The starting design was a 66-residue minibinder against a MarR family DNA-binding transcriptional regulator from Paenibacillaceae.

The target sequence: MTDSDTGDSKAAEVVQLLLRATHYIQQEFEARLSSSDLPFQLSGSRIRLLLAVWGADTIRMNELAGKLGVKARTVTEQVDALERDGLIRRIADPNDRRATLLQLTDEARCQVHRIKAHQAQISESLLRGFTAKQRSELSELLSALLNGKETDFSC

The starting binder: SNPVYRYFKRQYDIAIPILRELTALEDDDDDDDDGELKGIIAALKSILNPILDRLAIRALMFAEDQ

The two are predicted to dock like this:
Amino acid sequence: MTDSDTGDSKAAEVVQLLLRATHYIQQEFEARLSSSDLPFQLSGSRIRLLLAVWGADTIRMNELAGKLGVKARTVTEQVDALERDGLIRRIADPNDRRATLLQLTDEARCQVHRIKAHQAQISESLLRGFTAKQRSELSELLSALLNGKETDFSC
Amino acid sequence: SNPVYRYFKRQYDIAIPILRELTALEDDDDDDDDGELKGIIAALKSILNPILDRLAIRALMFAEDQ
Repeated sequence: MTDSDTGDSKAAEVVQLLLRATHYIQQEFEARLSSSDLPFQLSGSRIRLLLAVWGADTIRMNELAGKLGVKARTVTEQVDALERDGLIRRIADPNDRRATLLQLTDEARCQVHRIKAHQAQISESLLRGFTAKQRSELSELLSALLNGKETDFSC
Repeated sequence: SNPVYRYFKRQYDIAIPILRELTALEDDDDDDDDGELKGIIAALKSILNPILDRLAIRALMFAEDQ
């Protein structure tokens, strides 16, 4: 092993550093989201519902239950809470009286935009010690590592 | 769409069928077993739900505007 001072030990070290950096970054996002500027009670159930409805114009209540993997009663409870907070509204389906459609309010869309802006702020803070050139170089190296790893959705 | 969004959304979407299956097993509430199965399902959901929560917020951080 001492005769071969090439790649293998450095590769393990680099991979371990990437794992540690990923963990550190995740912890920083959690800490700053917890401390912060977002609406209180962004509990996971509220976030998952926002994700499920994000990008849809409307979604049926029963479709949402399947997307969340929970019982219809649980979805009703979650929707009631979000409606009370002004984040979602119920709309009668004009083509099916038995169906309720759900739509994000402008306030909910604003909250998602605040999450995204907060992510951008945290990202800038984490990389503050790097120049623009260093950030570009890091991005290229990481992109090369990931090359080809997300191709199964191309078609 | 943003590749980071797709990464976290894919991980989330892969895990949802597991939660759906666990929820379906709860709906079969005949007590064939002496409650041990319900305890196992609850324990598995208590592990899975926080994972799904974290994946969802990660995906929303990188979601494209609509």

Every structure here was predicted, and every binding outcome computed from those structures, not measured.

The binder lay against the target with two helices. From its second helix, A56, I57, L60 and M61 covered a hydrophobic patch that included target L33, I47, L51 and W54, while binder N49 and D53 held target R48. Its first helix ran from target L51 to the loop around G69 and K71, and its tail reached target W54 and K116.

## Step 1: Positions 9, 52 and 60

K9->V/L52->F/L60->A was predicted to bind far worse, and the variant could not be placed reliably. Binder L60 had rested against target I47, L51, W54 and V112. Alanine probably left a hollow there, although the other substitutions may have contributed.

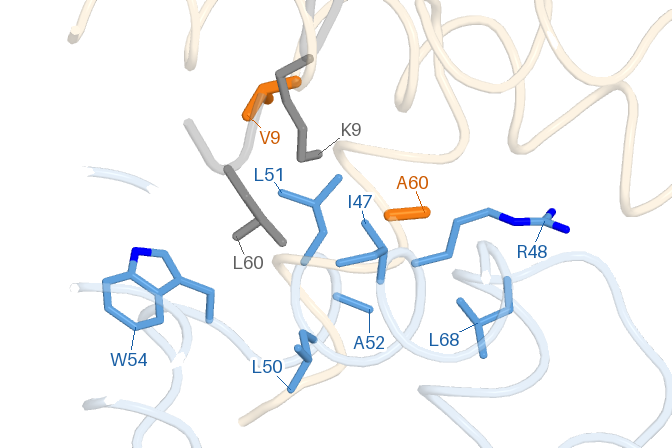
L60->A and K9->V on the parent pose near target I47, L51 and W54, with old side chains gray, new ones orange and target residues blue. Here and below, any dashes link polar atoms that lie close in one sampled model; a bond that most other predictions lack is treated as absent in the text.

## Step 2: Positions 9, 12 and 62

Predicted binding was much weaker with K9->F/Y12->W/F62->R, and no dependable complex emerged. Binder K9 and Y12 had shared target L51, so larger rings may have crowded each other. Binder F62, against target Q119, also traded its ring for a charge.

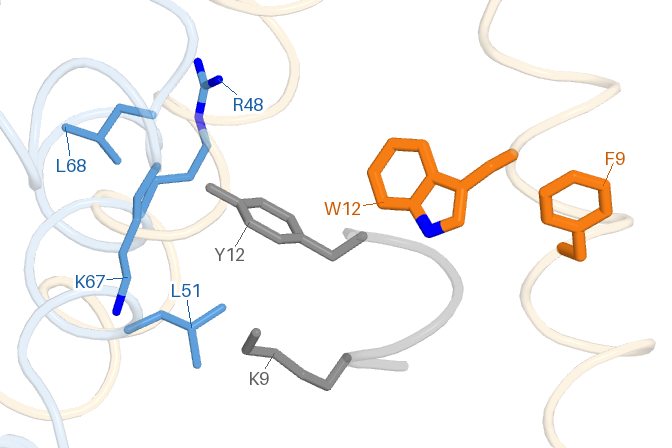
Y12->W and K9->F on the parent pose, beside target R48 and L51.

## Step 3: Positions 16, 49 and 63

I16->L/N49->Y/A63->R was computed to be strongly unfavorable, leaving the binder's placement uncertain. The original residues had met target L68, R48 and W54, respectively. Tyrosine may have disrupted the hydrogen bond to target R48, and arginine would have brought positive charge near target K116.

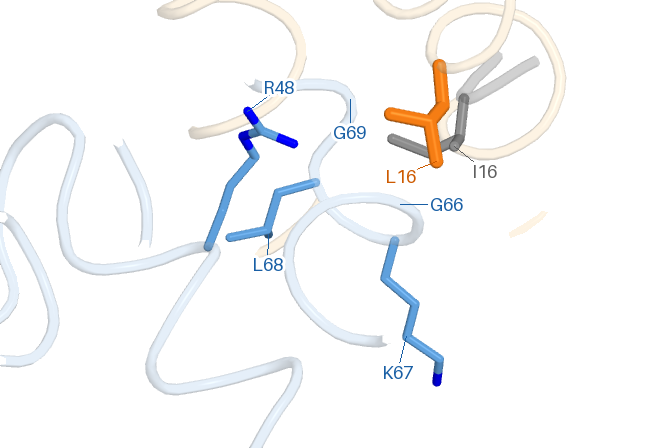
I16->L beside target K67, L68 and G69.

## Step 4: Positions 5, 26 and 58

Y5->W/E26->D/R58->E was predicted to weaken binding greatly, with no trustworthy arrangement. Binder Y5 and E26 had only grazed the target, but R58 had formed a salt bridge with target E30, making charge repulsion a plausible cause.

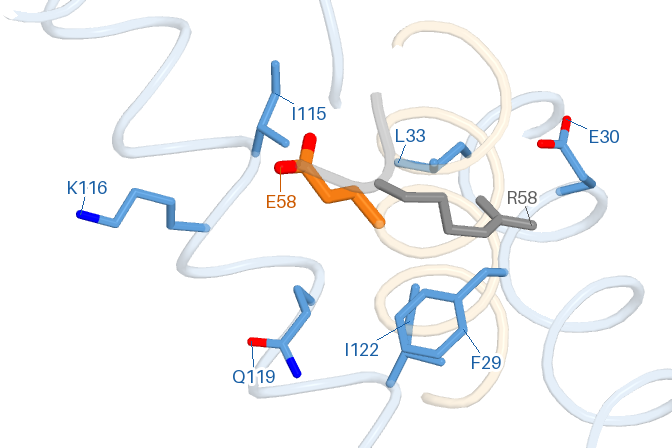
R58->E on the parent pose, near target F29 and E30.

## Step 5: Positions 16, 54 and 63

With I16->M/R54->A/A63->K, predicted binding was far weaker and the geometry unresolved. Alanine could not keep binder R54's salt bridge to target E30, lysine might have repelled target K116, and methionine reshaped the side chain facing target L68. Their effects could not be separated here.

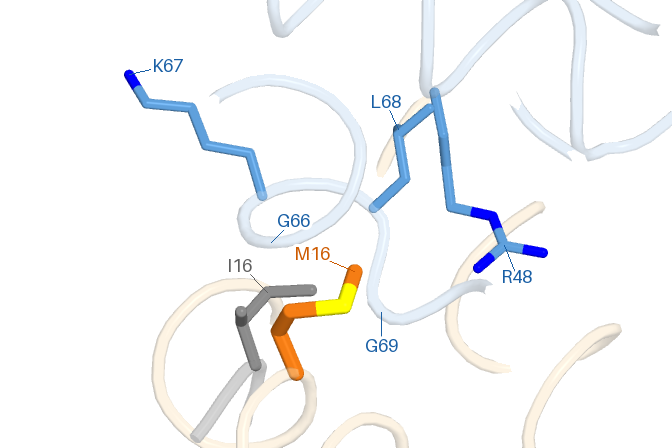
I16->M near target G66, K67 and L68.

## Step 6: Positions 12, 19 and 49

Y12->D/L19->Q/N49->W was predicted to bind much worse and found no convincing fit. Binder Y12 and N49 had both engaged target R48, and binder L19 had touched target G69. Aspartate offered a complementary charge, but presumably could not replace the ring's packing.

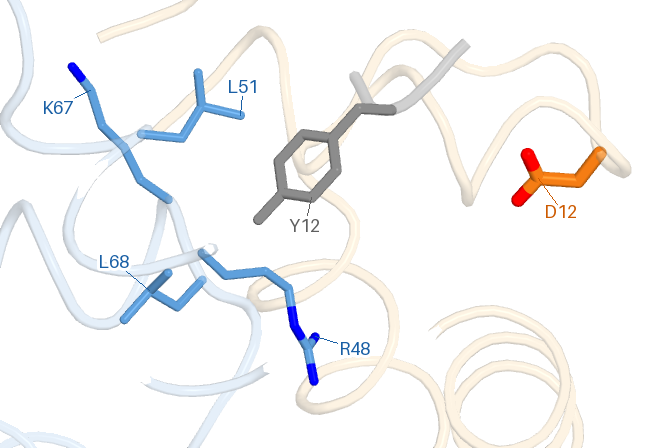
Y12->D on the parent pose, beside target R48 and L51.

## Step 7: Positions 16, 52 and 66

I16->W/L52->Q/Q66->L was computed to be unfavorable. Tryptophan spread from target L68 onto K67 and G69, and glutamine stayed against target R48. However, binder R20 lost its hydrogen bond to target G66, and the tail left target G55. Those losses may have outweighed the wider packing.

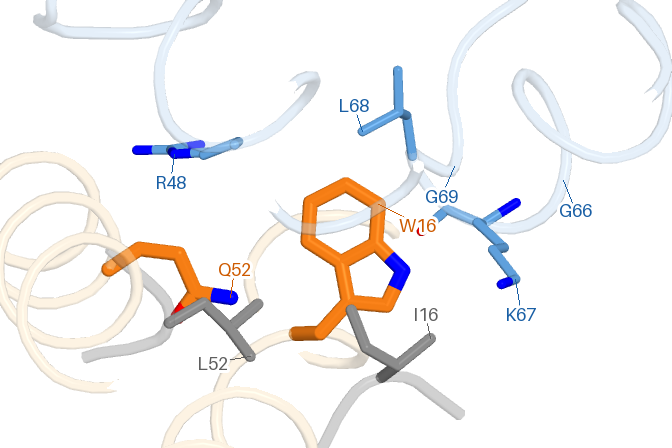
I16->W and L52->Q with target R48, K67, L68 and G69.

## Step 8: Position 6

R6->Y left predicted binding about the same. Tyrosine reached target F153 where arginine had lacked a steady partner, while binder I16 slipped off target L68. The starting design remained the parent sequence.

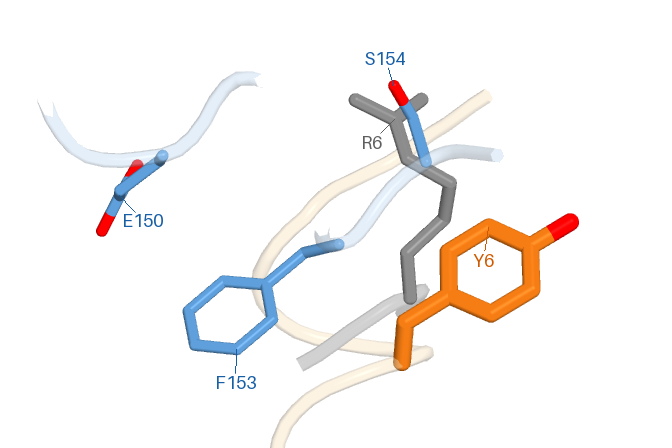
R6->Y near target E150, F153 and S154.

## Step 9: Positions 52, 64 and 65

L52->S/E64->V/D65->N was predicted to weaken binding sharply, and no reliable placement was found. Serine offered less surface to target R48, and asparagine removed the charge paired with target K116. Binder E64 had bonded to target W54 through its backbone, so its side chain's role was unclear.

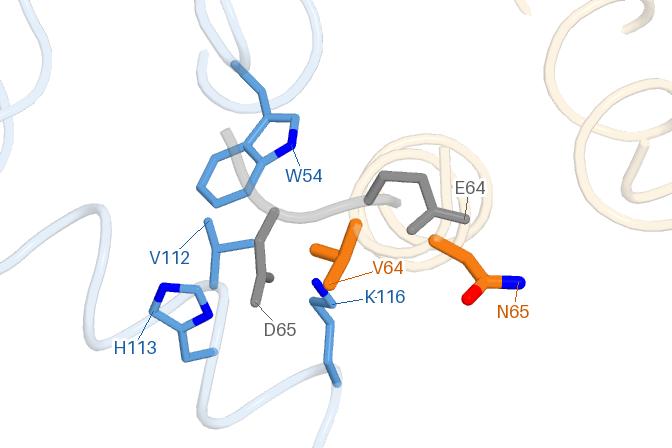
E64->V and D65->N on the parent pose, near target W54 and K116.

## Step 10: Position 57

I57->L was predicted to bind better and became the parent sequence. Leucine kept target L33 and I47 and added I115, although binder I16 lost target L68. Moving the branch one carbon outward apparently suited this hydrophobic pocket without any added bulk.

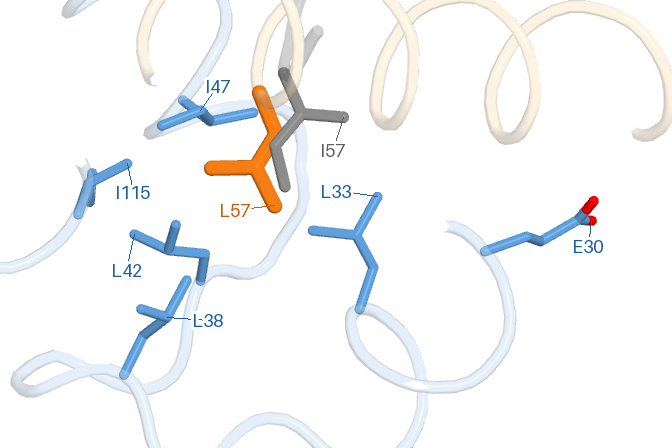
I57->L among target L33, I47 and I115.

## Step 11: Positions 19, 40 and 58

Predicted binding was stronger with L19->Y/I40->E/R58->M, and all three were carried forward. Binder position 58 exchanged a hydrogen bond to the target Q26 backbone for packing against target F29. Tyrosine only brushed the target's G69 loop, where leucine had rested, and binder position 40 stayed off the interface. Binder F8 and R20 also gained packing, so no single substitution could take the credit.

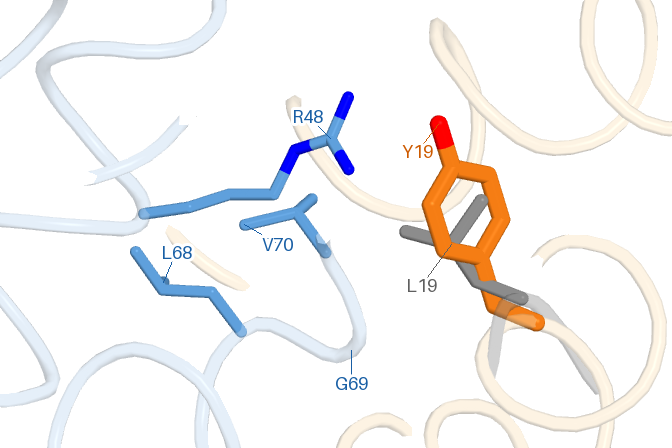
L19->Y beside target R48, L68, G69 and V70.

## Step 12: Positions 15, 29 and 61

A15->I/D29->A/M61->A was computed to be favorable and joined the parent sequence. Binder positions 15 and 29 had no lasting target contact before or after. Binder A61 gave up target F29, L33 and I115 but made a backbone hydrogen bond to Q119. Binder M58 gained target E30 and binder F62 gained target F29, perhaps because a smaller neighbor let them settle.

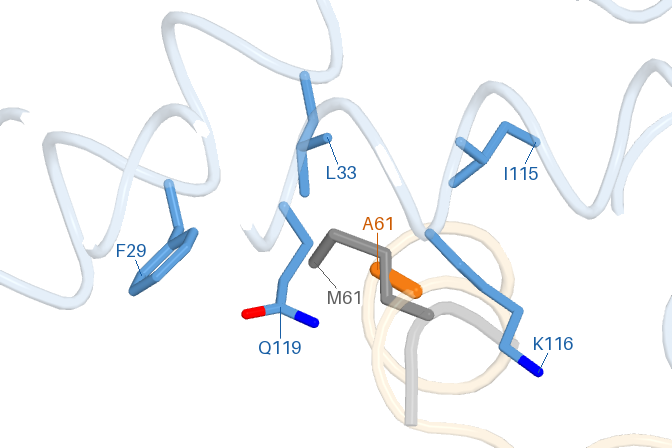
M61->A near target F29, I115 and Q119.

## Step 13: Position 57

Predicted binding hardly changed with L57->F, so leucine stayed. Phenylalanine retained target L33, I47 and I115 but not L38, which leucine by now reached. The pocket seemed to tolerate a ring without rewarding it.

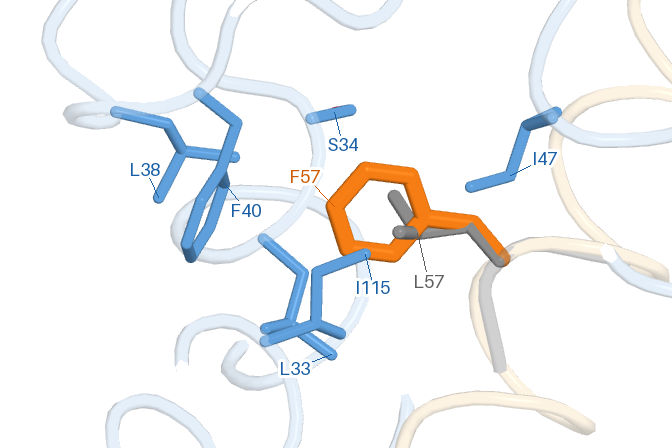
L57->F among target L33, L38, I47 and I115.

## Step 14: Positions 9, 12 and 60

K9->D/Y12->E/L60->A was predicted to bind far worse, with no credible docking. All three original side chains had touched target L51. Surrounding that leucine with two acids and an alanine probably stripped away its hydrophobic cover.

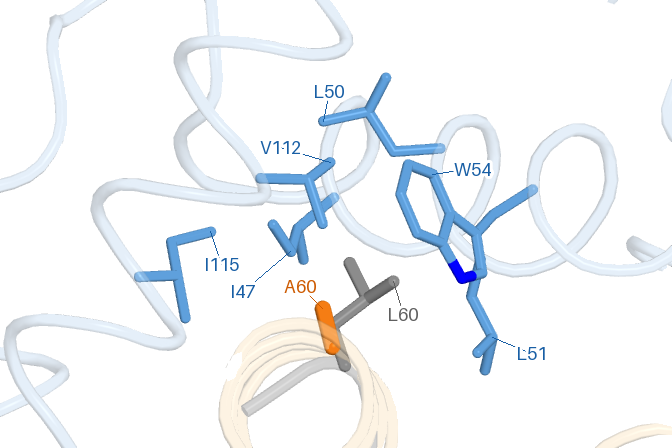
L60->A on the parent pose, facing target I47, L50, L51 and W54.

## Step 15: Position 53

D53->K alone was computed to be highly unfavorable. Lysine stayed against target G44 and bonded to the backbone of target L42, but the salt bridge to target R48 vanished, as did binder N49's hydrogen bond to it. A positive charge beside that arginine was the likely problem.

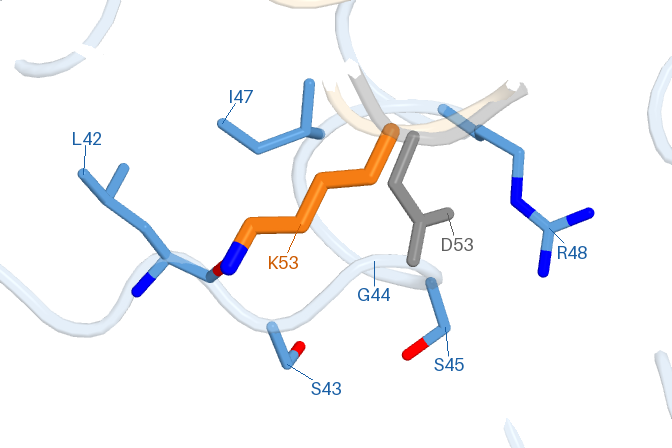
D53->K near target L42, G44 and R48.

## Step 16: Position 54

R54->A was computed to be roughly neutral and was not kept. By now the arginine only skimmed target S34, and alanine scarcely reached target E30, so there was apparently little to lose.

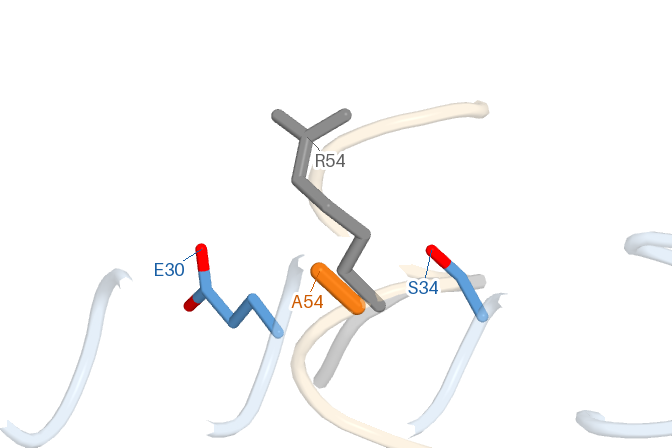
R54->A beside target E30 and S34.

## Step 17: Positions 27, 61 and 66

D27->E/A61->L/Q66->P was predicted to bind about equally well, and the parent sequence stood. Leucine reached target L33 and I115, and proline lay against target W54 and G55. Glutamate touched target K71 without the former salt bridge, while binder A56, L57 and M58 each shed some packing. Gains and losses may have cancelled.

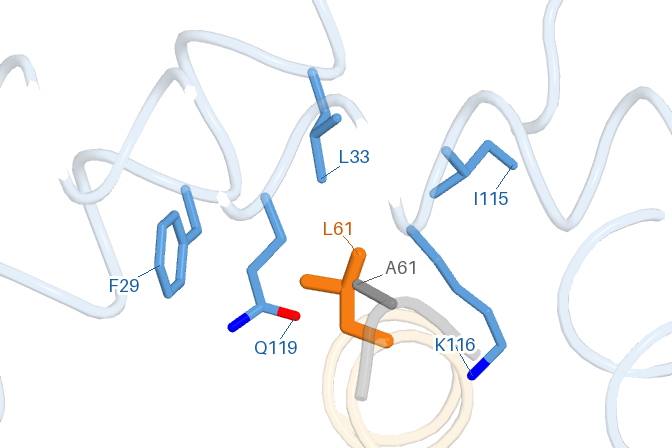
A61->L near target L33, I115 and K116.

## Step 18: Positions 53, 64 and 65

With D53->N/E64->P/D65->A, predicted binding was essentially unchanged, and none was adopted. Asparagine replaced the salt bridge to target R48 with a hydrogen bond, suggesting that a neutral partner could serve. The two tail residues lost their bonds to target W54 and K116 at no evident net cost.

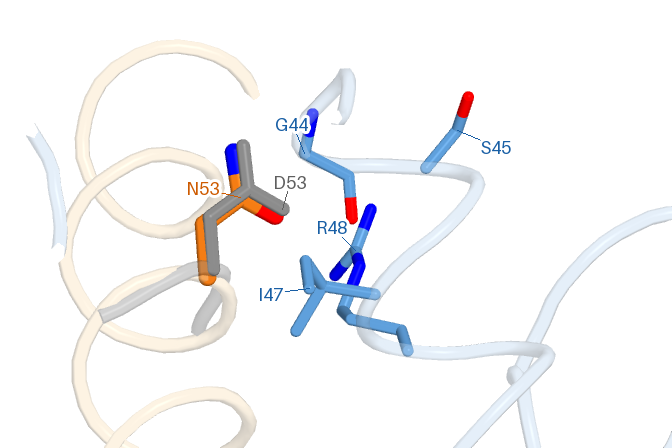
D53->N beside target G44 and R48.

## Step 19: Positions 19, 59 and 64

Y19->T/A59->P/E64->Q was predicted to weaken binding severely, leaving the complex ill defined. The original residues had met target G69, L51 and W54, respectively. Proline lacks the backbone hydrogen that a helix uses and may have distorted the binder's second helix, although it was not tested alone.

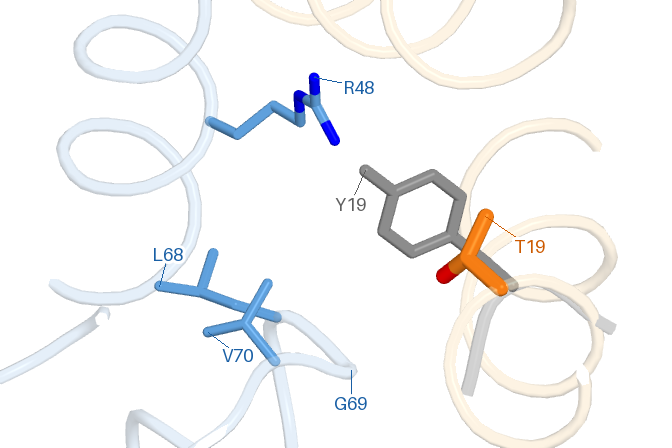
Y19->T on the parent pose, near target L68, G69 and V70.

## What the target favored

The best design came from step 12 and was predicted to bind far better than the start. It carried A15->I/L19->Y/D29->A/I40->E/I57->L/R58->M/M61->A.

Its sequence: SNPVYRYFKRQYDIIIPIYRELTALEDDADDDDDGELKGEIAALKSILNPILDRLALMALAFAEDQ

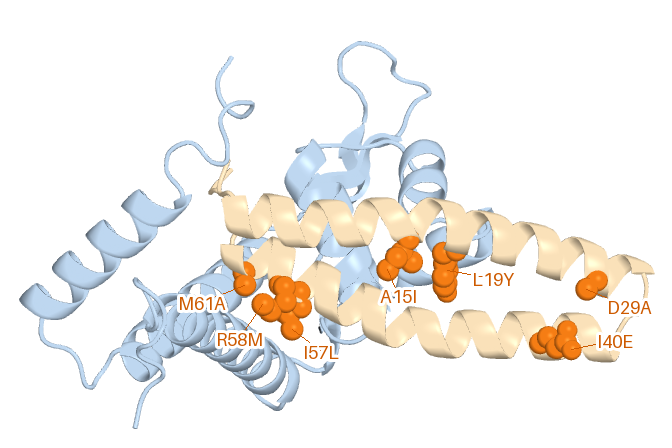
The final complex, with the target pale blue, the binder pale orange and side chains that differ from the start as orange spheres.

The predictions favored a hydrophobic face on the binder's second helix: small A56 and A59 against target L51, L60 reaching target I47, L50, L51 and W54, and leucine or phenylalanine at 57. Only I57->L was shown to strengthen predicted binding by itself. Binder M58 and F62 covered target F29, while position 61 accepted alanine or leucine alongside other changes.

Around target R48, the predictions favored hydrogen bond acceptors, with binder N49 and aspartate or possibly asparagine at 53, flanked by packing from Y12 and L52. Binder R20, T23 and D27 supplied polar contacts along target G66 to K71.

The clearest thing to avoid was lysine at binder position 53. Combinations that shrank L60, replaced Y12, enlarged N49, or put an acid at 58, a positive charge at 63 or proline at 59 also gave much weaker predicted binding, although none of those substitutions was tested on its own.